The target is Small ubiquitin-related modifier from Mesangiospermae.

Target sequence: MSATQEEDKKPGDQGPAHINLKVKGQDGNEVFFRIKRATQLKKLMTAYCDRQSVDFNSIAFLFDGRRLRAEQTPDELDMEEGDEIDAMLHQTGGVAIC

Starting antibody Fv, with the heavy chain (HC) and light chain (LC) each numbered sequentially: VH: QVQLVQSGAEVKKPGASVKVSCKGSGYTFTKDIIHWVRQAPGQRLEWIGEISPSRGIARYNQKFKGRVTLTVDISASTAYMELSSLRSEDTAVYYCARFNPYPDAFVIWGQGTLVTVSS VL: DVVMTQSPLSLPVTPGEPASISCRSSQSLLDFRGGNLLNWYLQKPGQSPQLLIYGGSNRASGVPDRFSGSGSGTDFTLKISRVEAEDVGVYYCMQNYKYPYTFGQGTKVEIK

Folding the sequences together gives this model.
């Protein structure tokens, strides 16, 4: 039966895959996210800040020593399954944090 | 005092390779990304690539496609840039620089390493 | 690649007079939060580059207040309110918005 009509696998099914990422706060708490590799990290950043009840502009996110921008994607940054993002409190109580 | 100290000047023939070292001191070496930038005589600064000392993950300017390799030796607090298949147009001063995410800039630069490629 | 274009490329100045350097990028350097990923560096004769301005307008530590940066998006300006002899050198703008990071051509400031 050479024509298995229902399901010849096509190379095009390598579209964006999900990966699991870990966001680690300065207190050591970890929050896990599952995100498509093609989705902007804004979604993860917003969800993290909502869950932690903090203002979006008060948190800096770092991956491998680099500050993440909300417009970047896991694909663009070559992120892999289980990669860790550090969330650092950028500003608290009206003081500037570097 | 925070410093990046680079290896000395080198003279190479076309087709050879050069490996420049960059030793960090006065800070935690794995804290910041090390970048490499060059400046040919009379030309603008040109970004070569970057490497994270903590993970050893490097990113390269495509212009150097396959000719540049960035590495680190954490135990020696030293980053390395190797450029192969040298051409006369690779004659330049090569800098390492420490990129700090606060303020998203090159905050400390090495003294530079002159690489001269001549037949 | 993001193209960075500086003008003028050569800027002879009289000591005590102001100087102004323009930098234009081929695309916006504004991030999501409204910050500009644009830096200014000074390379004095015989020296490595040093950071002057980050984020378009913030002076780095130890930089005199006669240096100021302004602009947003694609158009940026570095100003020196009163040029001093120690300010001679080549000034570069640089974007760190998108890989590869790119520099302008440089503006050589010298005393006339």
């Amino acid at each position: 039966m050479s024509a298995t009509q229902e399901e010849d696998k096509k190379p095009g099914d390598q579209g964006p895959a999900h990966i699991n990422l870990k966001v680690k706060g300065q207190d050591g708490n970890e929050v896990f996210f599952r995100i498509k590799r093609a989705t902007q990290l804004k979604k993860l950043m917003t969800a993290y800040c909502d869950r932690q009840s903090v203002d979006f502009n008060s948190i800096a996110f770092l991956f491998d020593g680099r500050r993440l921008r909300a417009e970047q994607t896991p694909d663009e940054l070559d992120m892999e399954e289980g990669d860790e993002i550090d969330a650092m409190l950028h500003q608290t109580g009206g003081v500037a944090i570097c | 005092q925070v410093q990046l100290v680079q290896s000395g000047a080198e003279v190479k023939k076309p087709g050879a390779s050069v490996k420049v070292s960059c030793k960090g001191s006065g800070y935690t070496f794995t804290k910041d990304i090390i970048h490499w930038v060059r400046q040919a005589p009379g030309q603008r600064l040109e970004w070569i690539g970057e490497i994270s000392p903590s993970r050893g993950i490097a990113r390269y300017n495509q212009k150097f496609k396959g000719r540049v390799t960035l590495t680190v030796d954490i135990s020696a607090s030293t980053a390395y840039m190797e450029l192969s298949s040298l051409r006369s147009e690779d004659t330049a001063v090569y800098y390492c620089a420490r990129f700090n995410p606060y303020p998203d800039a090159f905050v400390i630069w090495g003294q530079g390493t002159l690489v001269t490629v001549s037949s | 690649d993001v193209v960075m274009t500086q003008s003028p490329l050569s800027l002879p100045v009289t000591p005590g007079e102001p100087a102004s350097i323009s930098c234009r990028s081929s695309q916006s350097l504004l991030d999501f939060r409204g910050g500009n990923l644009l830096n200014w560096y000074l390379q004095k004769p015989g020296q490595s580059p040093q950071l002057l301005i980050y984020g378009g307008s913030n002076r780095a530590s130890g930089v005199p207040d006669r240096f100021s940066g302004s602009g947003s998006g694609t158009d940026f300006t570095l100003k020196i309110s009163r040029v001093e002899a120690e300010d001679v050198g080549v000034y570069y703008c640089m974007q760190n918005y998108k890989y590869p990071y790119t520099f302008g051509q440089g503006t050589k400031v010298e005393i006339k």

All structures and changes in binding described here come from computation, not from measurement.

## Design 1: HC S52G

What happens when HC S52G removes a small polar side chain from CDR-H2?

Result: The predicted effect is neutral, and the starting sequence remains the working design. Serine hydrogen-bonds to target D64, whereas glycine only grazes it, and LC Y99 also loses its bond to target R66. New hydrogen bonds from the backbones of HC S54 and HC R55 to target D64 may make up the difference.

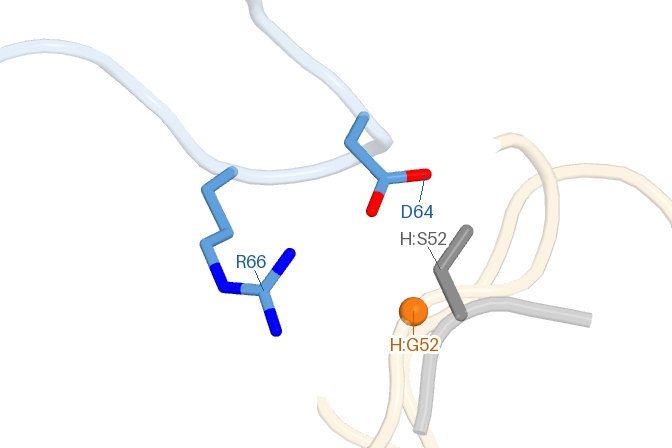
HC S52G beside target D64 and R66, with the old side chain in gray, the new in orange and target residues in blue. These views use one predicted model apiece and draw its polar contacts as dashes; the text goes by what most predictions agree on, which may be fewer bonds.

## Design 2: LC F32L and R33Q

In CDR-L1, LC F32L removes an aromatic ring and LC R33Q a positive charge. How does the pair fare?

Result: The modelled interaction gets stronger, and both substitutions enter the working design. Leucine rests against target A70 and E71, giving up contact with target K42 and F56 and a backbone hydrogen bond to target E71. Glutamine keeps arginine's hydrogen bonds to the backbone of target F56 and I59 and adds packing against target M45. A neutral amide may suit this partly hydrophobic spot, though neither substitution can be credited alone.

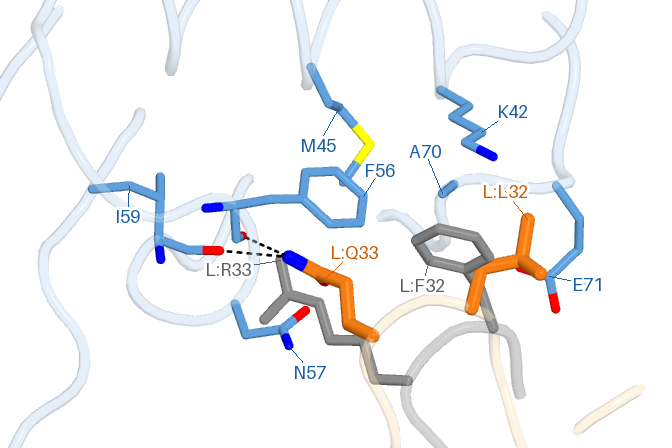
LC F32L and R33Q with target K42, M45, F56, I59, A70 and E71.

## Design 3: LC Y97E

What does LC Y97E do by placing an acid in CDR-L3?

Result: Its predicted effect is negative, so tyrosine stays. LC Y97 hydrogen-bonds to target E71 and, through its own backbone, to target R69. Glutamate loses both bonds and brings a negative charge close to target E71, which probably repels it.

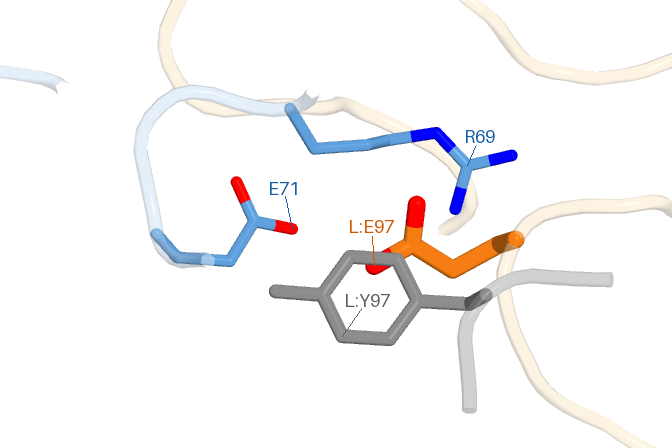
LC Y97E with target R69 and E71.

## Design 4: HC I33L, HC S54D and LC L37H

How do HC I33L in CDR-H1, HC S54D in CDR-H2 and LC L37H in CDR-L1 add up?

Result: The modelled interaction is about as strong as before, and none is kept. Aspartate forfeits serine's hydrogen bond to target D64, as might be expected between two acids, and HC R55 lets go of the target D78 backbone. Meanwhile, leucine extends its packing from target R66 to G65, and histidine adds a hydrogen bond to target R69. These gains and losses may cancel.

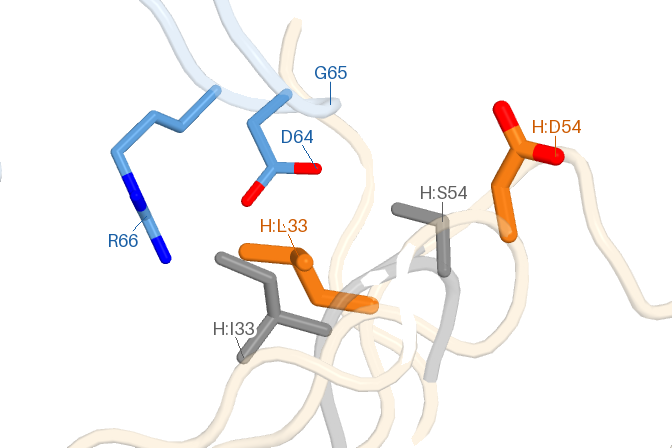
HC I33L and S54D with target D64, G65 and R66.

## Design 5: HC N100I and P101N

What follows when HC N100I and HC P101N alter two neighbours in CDR-H3?

Result: The modelled interaction gets weaker, and the working design stands. Isoleucine finds no lasting contact. The new asparagine hydrogen-bonds to the backbone of target G65 and R67, and HC D104 gains a salt bridge to target R67, while HC R55 loses its bond to the target D78 backbone. The contacts do not readily explain the decline; the original pair, with its rigid proline, may help shape the loop.

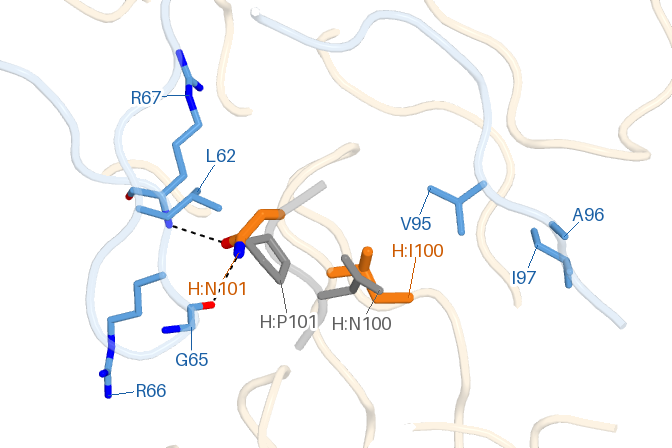
HC N100I and P101N with target L62, G65, R66, R67 and I97.

## Design 6: LC G35I

LC G35I puts a branched side chain on a CDR-L1 glycine. What is the effect?

Result: The predicted effect is positive, and the substitution is carried forward. Glycine has no stable contact, and isoleucine only brushes target R67 and H90. Around it, however, target R67 gains salt bridges with HC D104 and LC D31 and a hydrogen bond with LC Q33, while losing one with the HC P101 backbone. The benefit may therefore be indirect, from settling this arginine among polar partners.

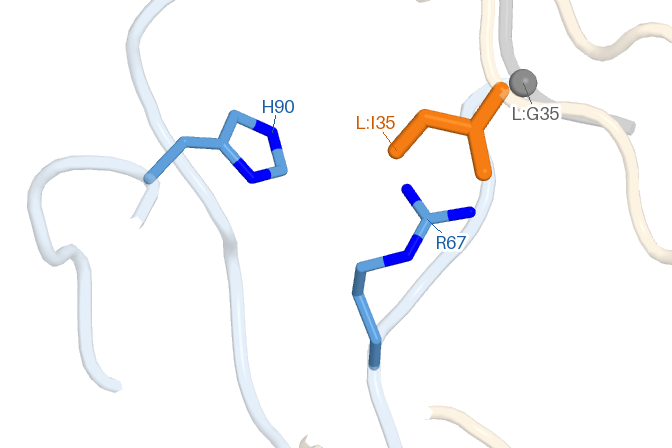
LC G35I with target R67 and H90.

## Design 7: LC Q33W

How does CDR-L1 respond to the large aromatic ring of LC Q33W?

Result: The predicted effect is strongly negative, and glutamine is retained. It hydrogen-bonds to target R67 and to the backbone of target F56 and I59, a pattern that bulky tryptophan probably cannot reproduce. The variant cannot be placed reliably on the target, so its contacts are unknown.

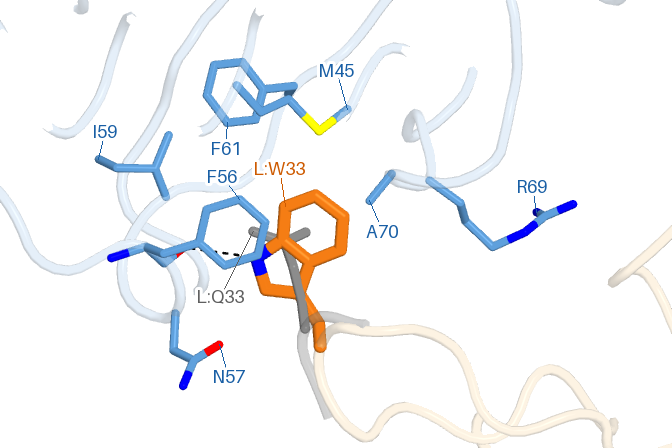
LC Q33W with target M45, F56, N57 and I59.

## Design 8: LC L37Y

Further along CDR-L1, what comes of exchanging leucine for tyrosine in LC L37Y?

Result: Predicted binding hardly changes, and the working design keeps leucine. Either side chain lies against target R69. The salt bridges from HC D104 and LC D31 to target R67 disappear, and the contacts do not show why this carries no clear cost.

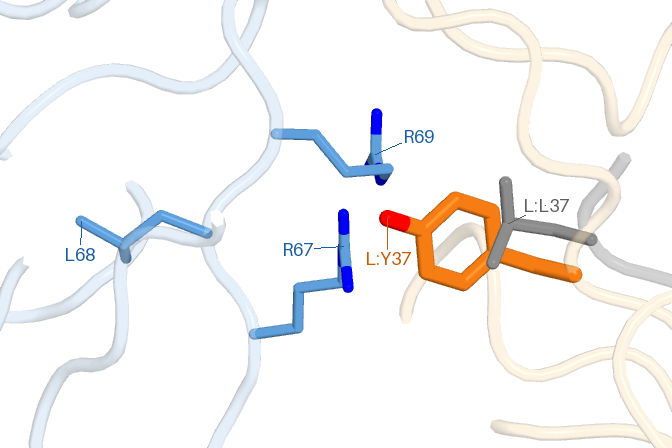
LC L37Y with target R67, L68 and R69.

## Design 9: LC Q33M and A60Y

What if LC Q33M in CDR-L1 is combined with LC A60Y in CDR-L2?

Result: The modelled interaction gets much weaker, and both are dropped. Methionine touches target F56 and N57 but makes none of glutamine's hydrogen bonds. LC D31 also loses its salt bridge to target R67 and ends up near the like charge of target E71. LC position 60 has no stable target contact in either form, so methionine is the likelier cause, although it is not tested alone.

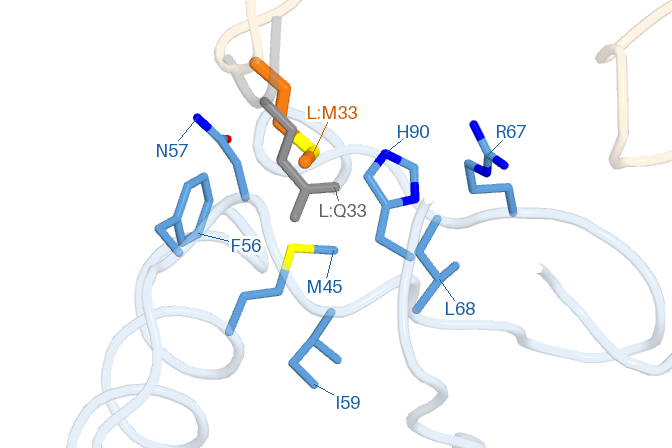
LC Q33M with target F56, N57, I59 and R67.

## Design 10: HC I57Y, HC P101L and LC Q33L

Where do HC I57Y in CDR-H2, HC P101L in CDR-H3 and LC Q33L in CDR-L1 lead?

Result: Together they have a large negative predicted effect, and none is adopted. In the working design, HC I57 meets target D78, and HC P101 covers target G65 and R66. No dependable arrangement emerges for the variant. Leucine cannot supply the side-chain hydrogen bonds of LC Q33, which is a plausible cause, but the HC substitutions may contribute.

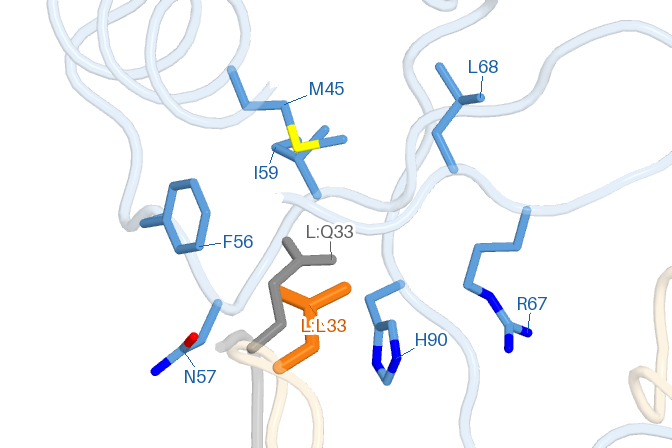
LC Q33L with target M45, F56, I59 and R67.

## Design 11: HC I57K

Does a positive charge in CDR-H2, from HC I57K, make a difference?

Result: The predicted effect is neutral, so isoleucine remains. Packing against target D78 gives way to a salt bridge with target E80. Charged groups must shed some water to pair, which may leave little net gain here.

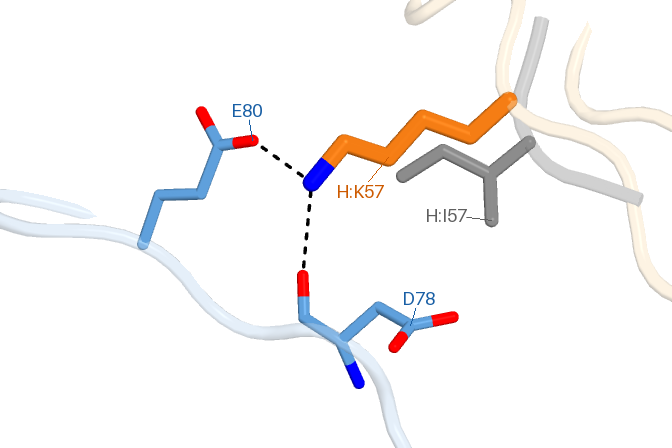
HC I57K with target D78 and E80.

## Design 12: HC I33A, HC Y102L and LC L37P

HC I33A, HC Y102L and LC L37P shrink side chains in CDR-H1, CDR-H3 and CDR-L1. How does this design compare?

Result: The modelled interaction holds roughly level, and the working design is unchanged. Alanine gives up most of the packing against target G65 and R66, leucine reaches target M88 as well as L62, and proline still meets target R69. HC D104 and LC D31 switch their salt bridges from target R67 to R69, which loses its bond to the LC Y97 backbone. Contacts seem to be redistributed without net benefit.

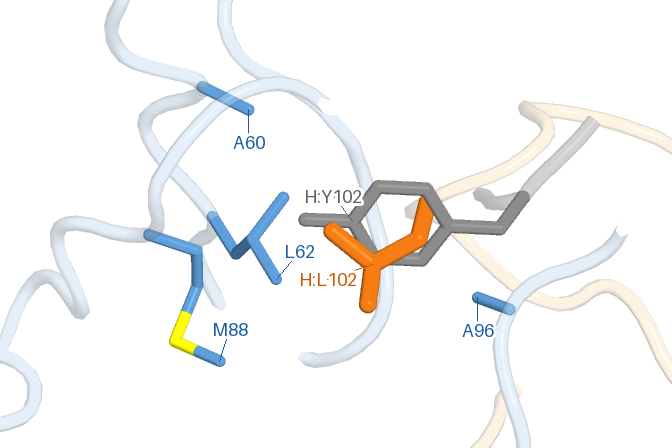
HC Y102L with target A60, L62 and M88.

## Design 13: HC N100V, LC D31H and LC L32K

What is the outcome of HC N100V in CDR-H3 alongside LC D31H and LC L32K in CDR-L1?

Result: The modelled interaction becomes far weaker, and all three are set aside. Histidine removes the acid that pairs with target R67, while lysine replaces a leucine lying against target A70 and E71. A more positive loop may be unwelcome near target R67 and R69, but the variant's placement is too uncertain to confirm this or single out a substitution.

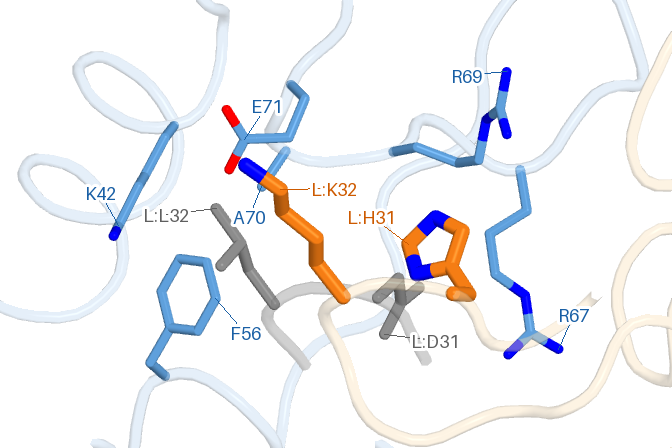
LC D31H and L32K with target R67, R69, A70 and E71.

## Design 14: LC Q33V

What does the short, branched side chain of LC Q33V do in CDR-L1?

Result: The predicted effect is sharply negative, and glutamine stays. No trustworthy structure of the complex is obtained, but valine has no side-chain group to bond with target R67 or the backbone of target F56 and I59. With small and large replacements both faring badly, lost hydrogen bonding is a better explanation than bulk alone.

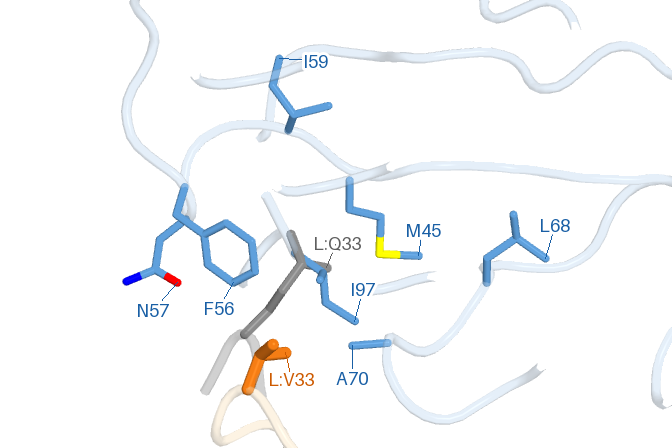
LC Q33V with target M45, F56, N57 and I59.

## Design 15: HC F99Q

HC F99Q trades a CDR-H3 aromatic ring for an amide. How does the prediction respond?

Result: The modelled interaction gets stronger, and HC F99Q joins the working design. Phenylalanine skims target G65, and glutamine makes similarly light contact with target G65 and R66. Elsewhere, LC Y101 gains a hydrogen bond to target R66, and HC D104 loses its salt bridge to target R67. More polar surroundings may suit target R66, though the direct contacts explain little.

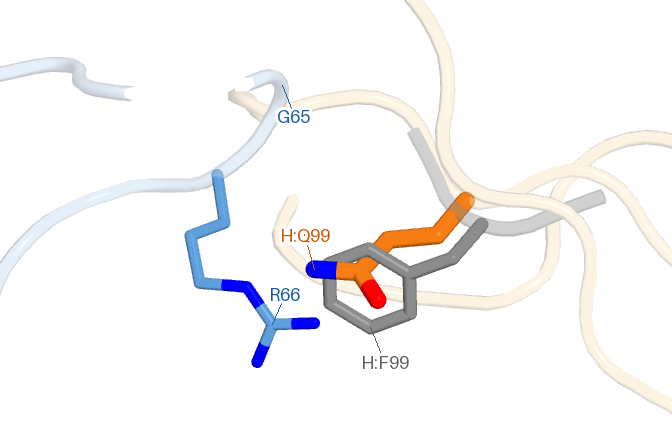
HC F99Q with target G65 and R66.

## Design 16: HC D32Y, HC Y102L and LC Y54S

What happens with HC D32Y in CDR-H1, HC Y102L in CDR-H3 and LC Y54S in the framework?

Result: The predicted effect is positive, and all three are kept. At HC position 102, tyrosine's packing and hydrogen bond at target Q91 give way to leucine's packing against target A60, L62 and H90, a largely nonpolar patch. The other two positions have no lasting target contact before or after, and LC Y101 loses its bond to target R66. Leucine's fit may help, but it also appears in the neutral design 12, so the credit belongs to the group.

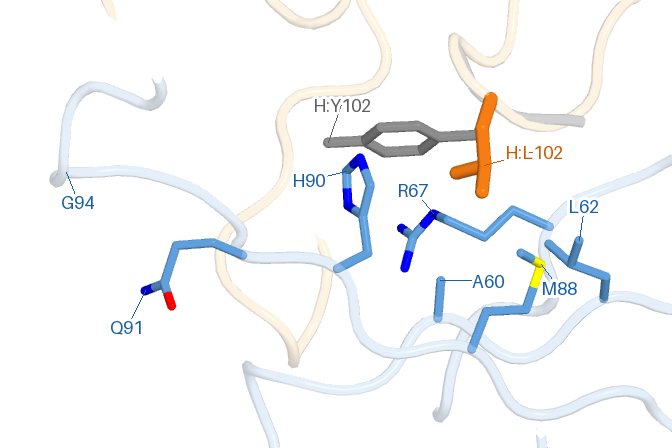
HC Y102L with target A60, L62, H90 and Q91.

## What the predictions favor

Design 16 is the best overall, with a far stronger modelled interaction than the start and a confidently predicted interface. It carries HC D32Y, F99Q and Y102L, with LC F32L, R33Q, G35I and Y54S.

Its sequence: VH: QVQLVQSGAEVKKPGASVKVSCKGSGYTFTKYIIHWVRQAPGQRLEWIGEISPSRGIARYNQKFKGRVTLTVDISASTAYMELSSLRSEDTAVYYCARQNPLPDAFVIWGQGTLVTVSS VL: DVVMTQSPLSLPVTPGEPASISCRSSQSLLDLQGINLLNWYLQKPGQSPQLLISGGSNRASGVPDRFSGSGSGTDFTLKISRVEAEDVGVYYCMQNYKYPYTFGQGTKVEIK

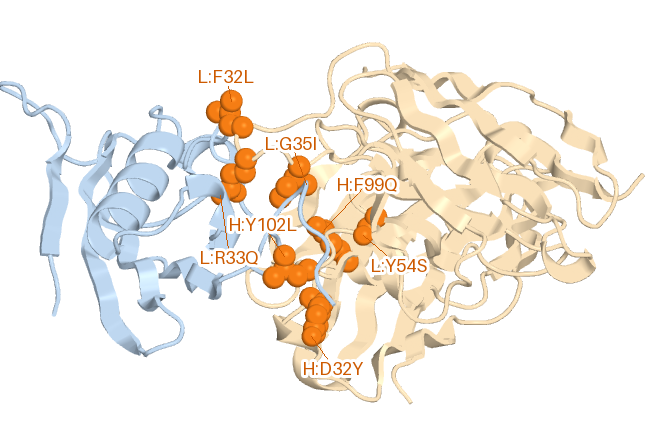
The whole final complex, with the target in pale blue, the binder in pale orange and side chains that differ from the start as orange spheres.

The clearest predicted preference is for glutamine at LC 33, bonding to target R67 and the backbone of target F56 and I59. Around it, the favored arrangement has an acid at LC 31 for target R67, leucine at LC 32 against target A70 and E71, isoleucine at LC 35, and tyrosine at LC 97 beside target R69 and E71.

On the heavy chain, the best model pairs HC E50 with target R66 and surrounds target D64 with the hydrogen-bond donors HC S52, S54 and R55. In CDR-H3, the predictions favor polar HC Q99, with HC P101 and L102 providing nonpolar cover around target L62. HC 33, HC 52 and LC 37 appear more tolerant of change, and an added salt bridge from HC 57 brings no clear gain.

The predictions argue against hydrophobic replacements at LC 33 and an acid at LC 97 next to target E71. Less certainly, because the substitutions come in groups, they also discourage making LC 31 and 32 more positive or replacing the HC N100 and P101 pair.